Binder designs against the Cas6/Csy4 endoribonuclease from Pseudomonas

The target is the type I-F CRISPR-associated endoribonuclease Cas6/Csy4, an enzyme that cuts CRISPR precursor RNA into guide RNAs. The sequence used may be one domain of it. The binder is a 70-residue minibinder. Mutations are tried in turn, each on the best design so far, called the reference.

Target sequence: MKPASYVDYTLKVGNRASMDEVAQCAAFLMKALHAGFSEMKDKFALALPHLNEKSPQKKISTFRVFADSMNEHVQLHEFITRSGYLDTHFVASFPKAVPADFAGPYKAFSRIRIKSRAHGVLRLKKMLEVDANGDAWINVQSRENGHRFQMYIQSHTAETGTDGVVNGYGLSQAENLLFLPDL

Starting binder sequence: SIEEFLKLLDDPELREAFRKYYKAFILYFRTFLKQIYGVEIENMLDNEELRKIFVKRFKEFIENHKKLEQ

Here is the predicted structure of the unmutated complex.
């Protein structure tokens, strides 16, 4: 995809909202976006523009969704509204343009993976390192099996954009990063 | 109807843009009214403050889209 247009989905939380309140709103938003991304495959990519903020609540306060054009955003918004996902947990912006003269920086967003061979102490150490670094996390319920888990998200920085592959959550695959404008 | 909203726009350039972007703008503005003011869009035309907000928001929407056409 070519990330020429974006919509910001902002969590409707108070200025002093707890992490639990923020996490609940983020989980609802991720559920809505994942449903829309599954309906319109390979059309959207997700960024967290505040991931570099120190506050865990602020890191996930805005979901920035990129698409090729305004048409994709209109279709996504229509889907979310008709499917009953639009509620009091978030507000969507109007679609905005990436400036024609945008020259960087770019960021890719990917899920942090723990190697399948990791066991016991090694797995725990990795999880503690993620928590200590203050990496962003989102509570997710799998659409396929209903299991709940925490999805940890990291970013990568580049000077130029690239074509890449995203999953059903709009996140880059580790071997093929999609670098999005860092606006 | 589109004609009722066009009456709120005095500027010929804004009216022309509204005809072009009407469906997209109304889709977003409908949800904005409901989420922020608790008002259905069918009822906004009787409220002067909401009519002013409509005009202001449409001008902002068009300014963003002028950047896309360059």
């Amino acid at each position: 995809m070519k990330p020429a247009s974006y919509v910001d989905y902002t969590l409707k939380v108070g200025n002093r909202a707890s992490m639990d309140e923020v996490a609940q709103c983020a989980a609802f938003l991720m559920k809505a976006l994942h449903a829309g991304f599954s309906e319109m495959k390979d059309k959207f990519a997700l960024a967290l523009p505040h991931l570099n903020e120190k506050s865990p609540q602020k890191k996930i306060s805005t979901f920035r969704v990129f698409a090729d054009s305004m048409n994709e955003h209109v279709q996504l918004h229509e889907f979310i509204t008709r499917s009953g996902y639009l509620d009091t947990h978030f507000v969507a912006s109007f679609p905005k343009a990436v400036p024609a003269d945008f020259a960087g920086p770019y960021k890719a967003f990917s899920r942090i993976r723990i190697k399948s061979r990791a066991h016991g102490v090694l797995r725990l150490k990795k999880m503690l390192e993620v928590d200590a670094n203050g990496d962003a996390w989102i509570n997710v319920q799998s659409r396929e099996n209903g299991h709940r888990f925490q999805m940890y998200i990291q970013s990568h920085t580049a000077e130029t954009g690239t074509d890449g592959v995203v999953n059903g959550y709009g996140l880059s695959q580790a071997e093929n990063l999609l670098f999005l404008p860092d606006l | 109807s589109i004609e009722e909203f066009l009456k709120l726009l005095d500027d010929p350039e804004l009216r022309e843009a509204f005809r072009k972007y009407y469906k997209a703008f109304i889709l977003y503005f409908r949800t904005f009214l409901k989420q922020i003011y608790g008002v259905e869009i069918e009822n906004m035309l009787d409220n002067e403050e909401l009519r002013k907000i409509f005009v202001k928001r449409f001008k902002e929407f068009i300014e963003n889209h002028k950047k896309l056409e360059q």

Every structure and every change in binding described here is computed, not measured, and whether any of these designs really binds is unknown.

The target site combines a helix face (M70, H73, V74, H77, E78), strand residues (A4, S5, V7, F90, V91, A92) and loops (K12, D68, S69, L86, D87, S93, F94, P95, K96, A97). Much of it is nonpolar, with histidines and a few charged residues among the greasy ones. The mutations fall on the binder's helices 2 and 3. The starting design has no settled position on the target in the model, so its contacts cannot be listed residue by residue.

1. The first mutant carries Y to Q at position 28, in helix 2 of the binder. It is inferior by the score, and the starting design remains the reference. Neither residue can be assigned contacts, because the model finds no dependable placement for either design. The mutation swaps an aromatic ring for a flexible, polar amide, and the loss of the ring may be what costs it.

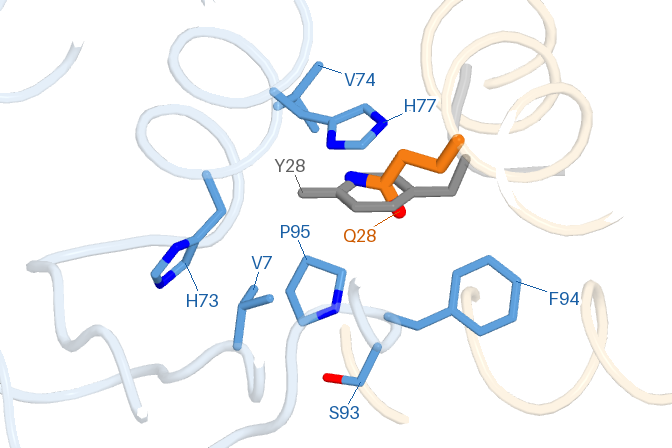
Y28Q in close-up, with the old side chain gray, the new one orange and target residues including H73, V74, H77, F94 and P95 blue. Each close-up shows one of several predicted models, with close polar atoms joined by dashes; only those that persist from model to model count as bonds in the text.

2. This mutant combines L to W at position 27, in helix 2, with H to D at position 65, in helix 3. Predicted affinity decreases, so the reference is unchanged. The first mutation adds a large aromatic side chain and the second a negative charge. With no reliable contacts before or after, the result cannot be divided between them.

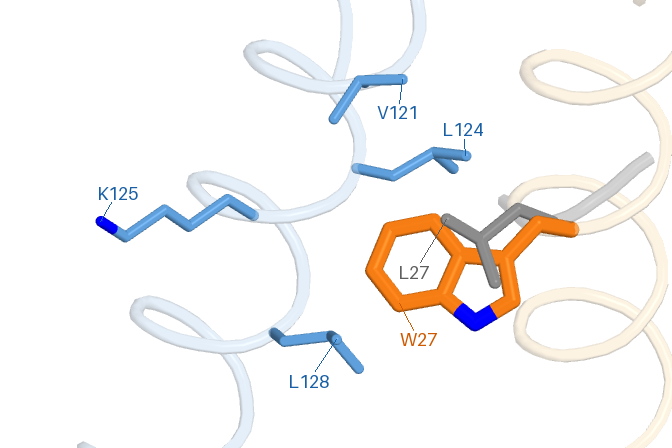
L27W, with the old binder laid onto the new pose and target residues V121, L124, K125 and L128 drawn.

3. Here F to M at position 25, in helix 2, is paired with H to D at position 65. The pair is inferior by the score and is not carried forward. Methionine is nonpolar like phenylalanine but has no ring, while aspartate again brings a negative charge to helix 3. The placement is still uncertain, and nothing isolates either mutation.

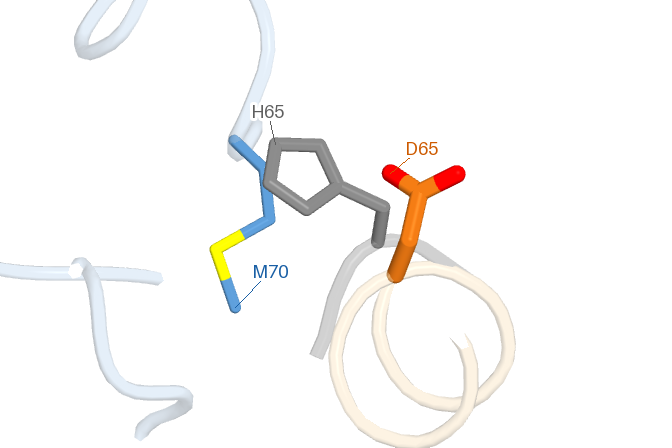
H65D, with the old binder laid onto the new pose and target residue M70 drawn.

4. L to R at position 27 is tested alone. Predicted affinity falls, and the starting design stays as the reference. No contacts can be named for the leucine or for the arginine. A plausible reason is that a long, positively charged side chain replaces a compact nonpolar one.

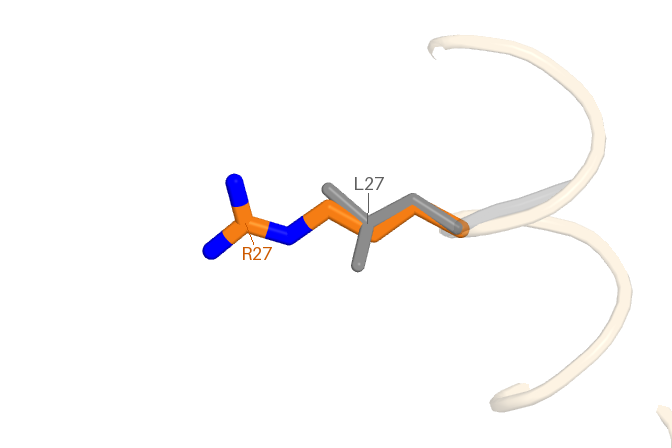
L27R, with the old binder laid onto the new pose and no target residue close enough to be drawn.

5. The same position now takes L to Y. By the score this mutant is inferior too, and the reference does not move. Tyrosine is uncharged, so charge cannot be the only problem at position 27; its larger size and its hydroxyl are both possible causes. The model gives no firm contacts to choose between them.

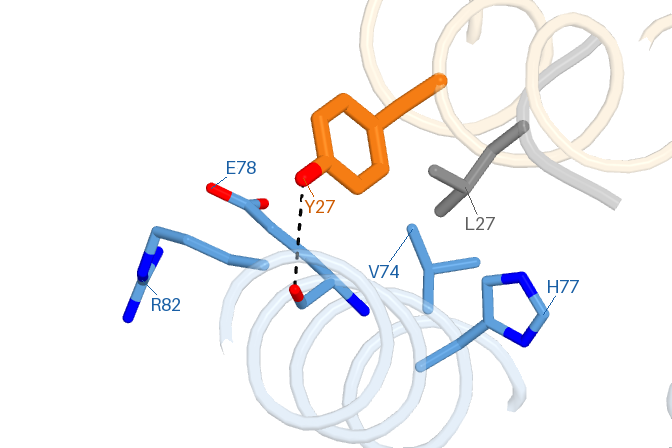
L27Y, with target residues V74, H77, E78 and R82 drawn.

6. Position 28 returns with Y to H. Predicted affinity decreases, and the starting design is kept. Histidine has a ring, but a smaller and more polar one than tyrosine's, and that added polarity may be unwelcome. As before, no trustworthy contacts exist on either side of the change.

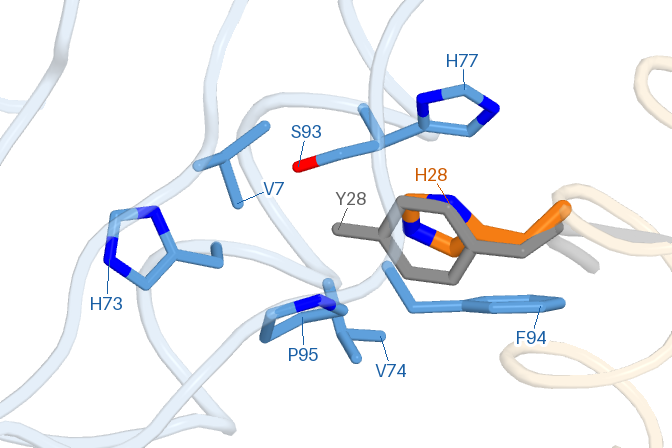
Y28H, with target residues including V7, H73, V74, H77, F94 and P95 drawn.

7. This mutant has Y to F at position 28. It is superior by the score and becomes the new reference. The model now places the side chain: F28 rests against V7, H73, V74, H77, F94 and P95 of the target. The tyrosine had no dependable contacts to compare with. Phenylalanine keeps the ring and drops the hydroxyl, which probably suits these largely nonpolar neighbors.

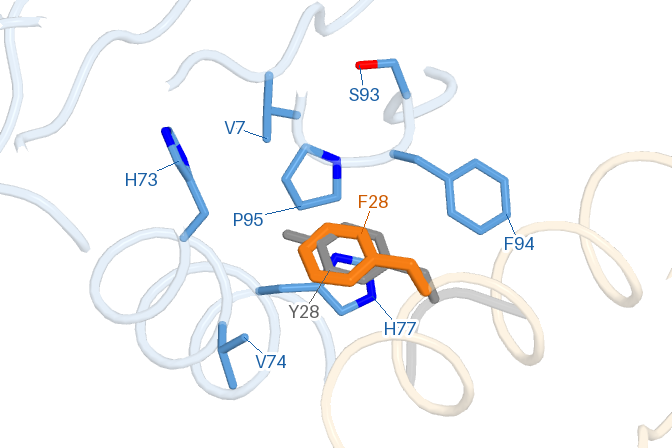
Y28F, with target residues V7, H73, V74, H77, S93, F94 and P95 drawn.

8. F to D at position 61, in helix 3, comes next. Predicted affinity falls, and the Y28F design remains the reference. F61 lies against M70 and F94 of the target; D61 keeps only F94. Elsewhere, F29 and F32 lose F94 and N64 loses K96, while A24 gains F94, F28 gains S93 and the backbone of Q35 hydrogen-bonds to K12. A small, charged side chain is likely a poor substitute for an aromatic one beside M70.

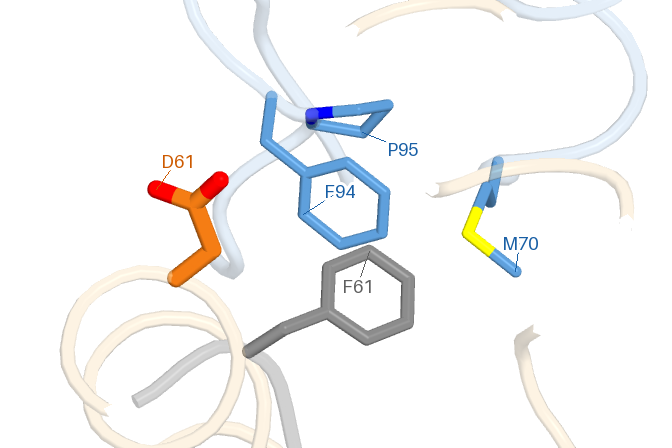
F61D, with target residues M70, F94 and P95 drawn.

9. Two helix 2 mutations are made together: F to M at position 28 and Q to R at position 35. The mutant is far inferior by the score and is dropped. In the reference, F28 fills its place among V7, H73, V74, H77, F94 and P95, while the Q35 side chain hydrogen-bonds to the backbone of F90 and touches V91. In the mutant the model no longer settles on a placement. One mutation removes a ring and the other adds a positive charge, but their shares of the loss are unknown.

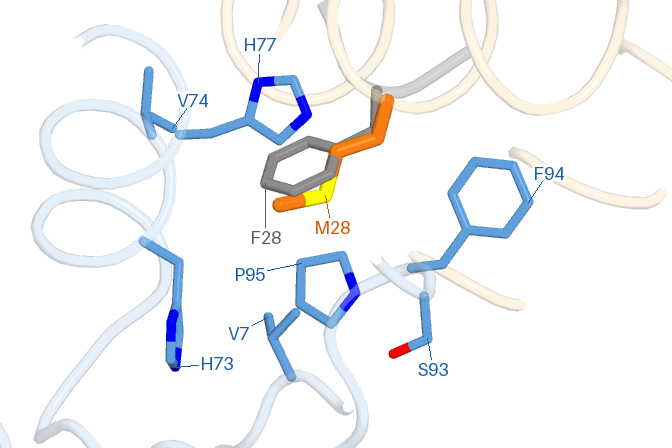
F28M, with target residues including V7, H73, V74, H77, F94 and P95 drawn.

10. Y to H at position 22, in helix 2, is made alone. Predicted affinity increases, and this design is the new reference. Neither the tyrosine nor the histidine holds a lasting contact with the target. Elsewhere L68 gains A4 and S5, while Y21 and A24 lose M70 and F61 loses F94. These mixed shifts do not explain the gain.

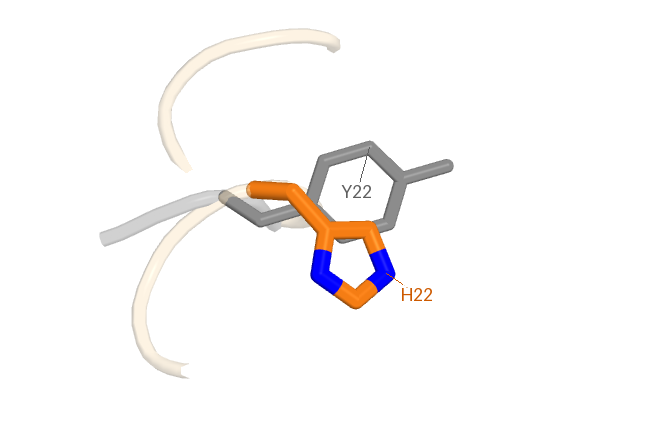
Y22H, with no target residue close enough to be drawn.

11. At position 67, in helix 3, K changes to R. The mutant is inferior by the score, and the reference stays in place. K67 lies along A97 of the target; R67 leaves it and only grazes A100. Both side chains are positively charged, so the difference more likely comes from arginine's bulkier end group.

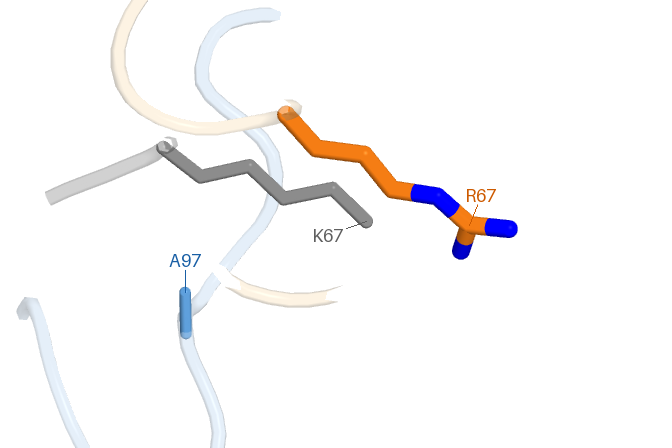
K67R, with target residue A97 drawn.

12. This mutant joins L to F at position 27 with F to Y at position 61. Predicted affinity falls sharply, and neither mutation is kept. L27 touches V74, H77 and E78, whereas F27 retains only E78. At position 61, the phenylalanine touches M70 and the tyrosine reaches both M70 and P95. The lost contacts at 27 make the larger ring there a reasonable suspect, but the pair is not separated.

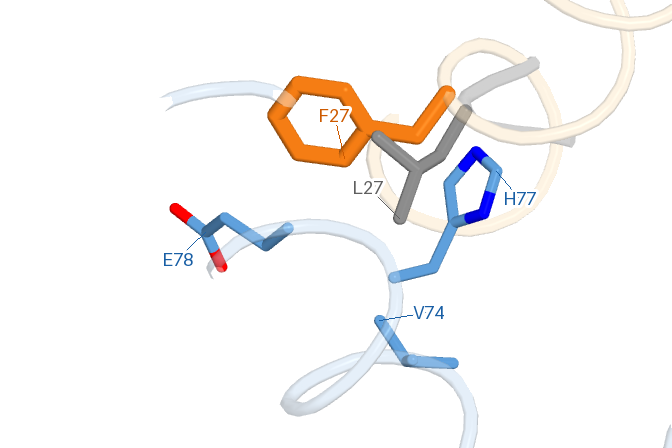
L27F, with target residues V74, H77 and E78 drawn.

13. H to A at position 65 is now made by itself. By the score it is far superior, and it becomes the reference. H65 rests against M70 of the target, while A65 scarcely reaches it, so the gain does not come from added contact here. Removing a polar ring from beside a nonpolar methionine may help, though the contacts alone do not show why the gain is so large.

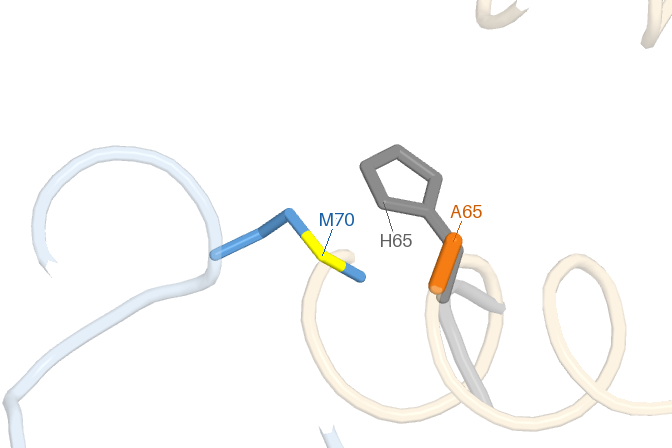
H65A, with target residue M70 drawn.

14. Two helix 3 mutations come together: R to K at position 57 and L to I at position 68. Predicted affinity rises, and the double mutant is the new reference. Position 57 touches F94 before and after, and keeps its positive charge. L68 contacts A4, S5, M70 and A97; I68 contacts S5, S69, K96 and A97. The Q35 side chain also gains a hydrogen bond to the backbone of A92. Both mutations are conservative, and which one helps is not resolved.

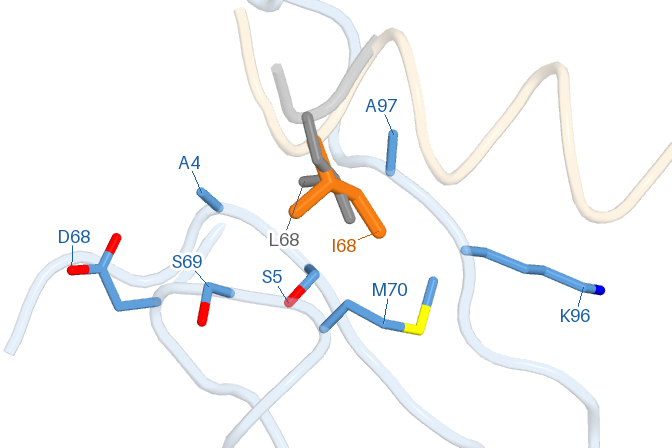
L68I, with target residues A4, S5, D68, S69, M70, K96 and A97 drawn.

15. A to S at position 24, in helix 2, leaves predicted affinity about the same, so the reference stands. Both side chains only brush V74 of the target. Serine is nearly as small as alanine, and its added hydroxyl finds no new partner, which fits the absence of a clear effect.

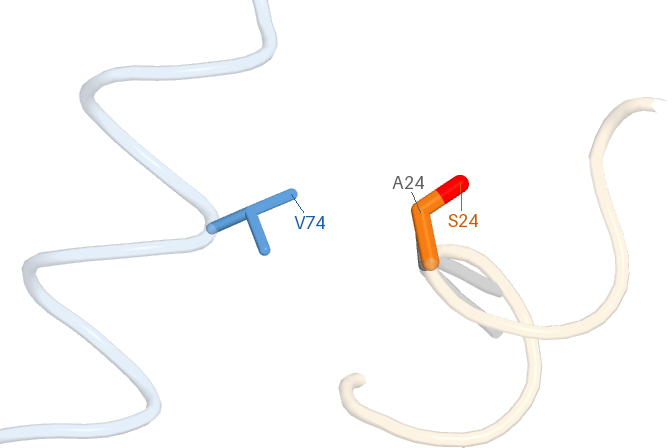
A24S, with target residue V74 drawn.

The best design overall is the double mutant of paragraph 14, which carries Y28F, Y22H, H65A, R57K and L68I. It is far superior to the starting design by the score, and its interface is predicted with confidence.

Final binder sequence: SIEEFLKLLDDPELREAFRKYHKAFILFFRTFLKQIYGVEIENMLDNEELRKIFVKKFKEFIENAKKIEQ

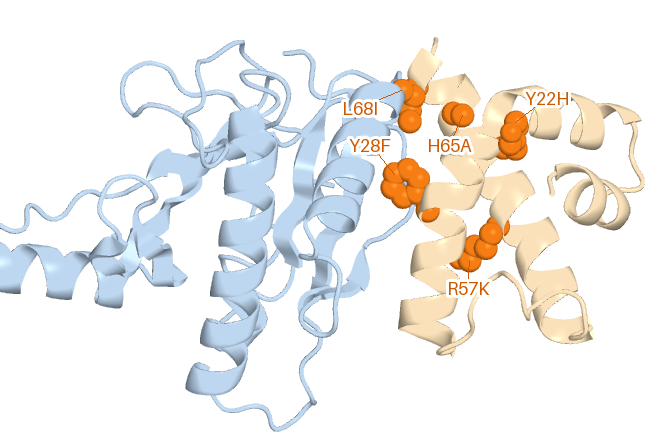
The whole final complex, with the target pale blue, the binder pale orange and the side chains that differ from the start shown as orange spheres.

What this target wants, according to the predictions, is a mostly nonpolar helix 2 with a few well-placed polar groups. Position 28 carries much of the interface, against H73, V74, H77, F94 and P95. It favors phenylalanine over tyrosine, and glutamine and histidine both do worse than tyrosine. Methionine fails there too, but only alongside Q35R. Position 27, beside V74, H77 and E78, favors leucine: arginine and tyrosine lose on their own, and tryptophan and phenylalanine lose in pairs. F25, F29 and F32 all gather around F94, so nonpolar aromatic residues look worth keeping there.

Polar contacts matter at the edges. The T31 side chain hydrogen-bonds to H77, Q35 to the backbone of F90 and A92, and N64 to the backbone of A97. Replacing Q35 with arginine looks risky, though that was seen only together with F28M.

On helix 3, position 61 needs a nonpolar aromatic near M70 and P95; aspartate is unfavorable, and tyrosine is unresolved. Position 65 favors small, nonpolar alanine over histidine, and aspartate appears only in losing pairs. Lysine is preferred to arginine at 67, beside A97. Lysine at 57 and isoleucine at 68 are favored as a pair, without separate credit. Histidine at 22 helps for reasons the contacts do not reveal, and position 24 tolerates alanine or serine. The main things to avoid are charge or extra bulk at 27, added polarity at 28 and a negative charge at 61.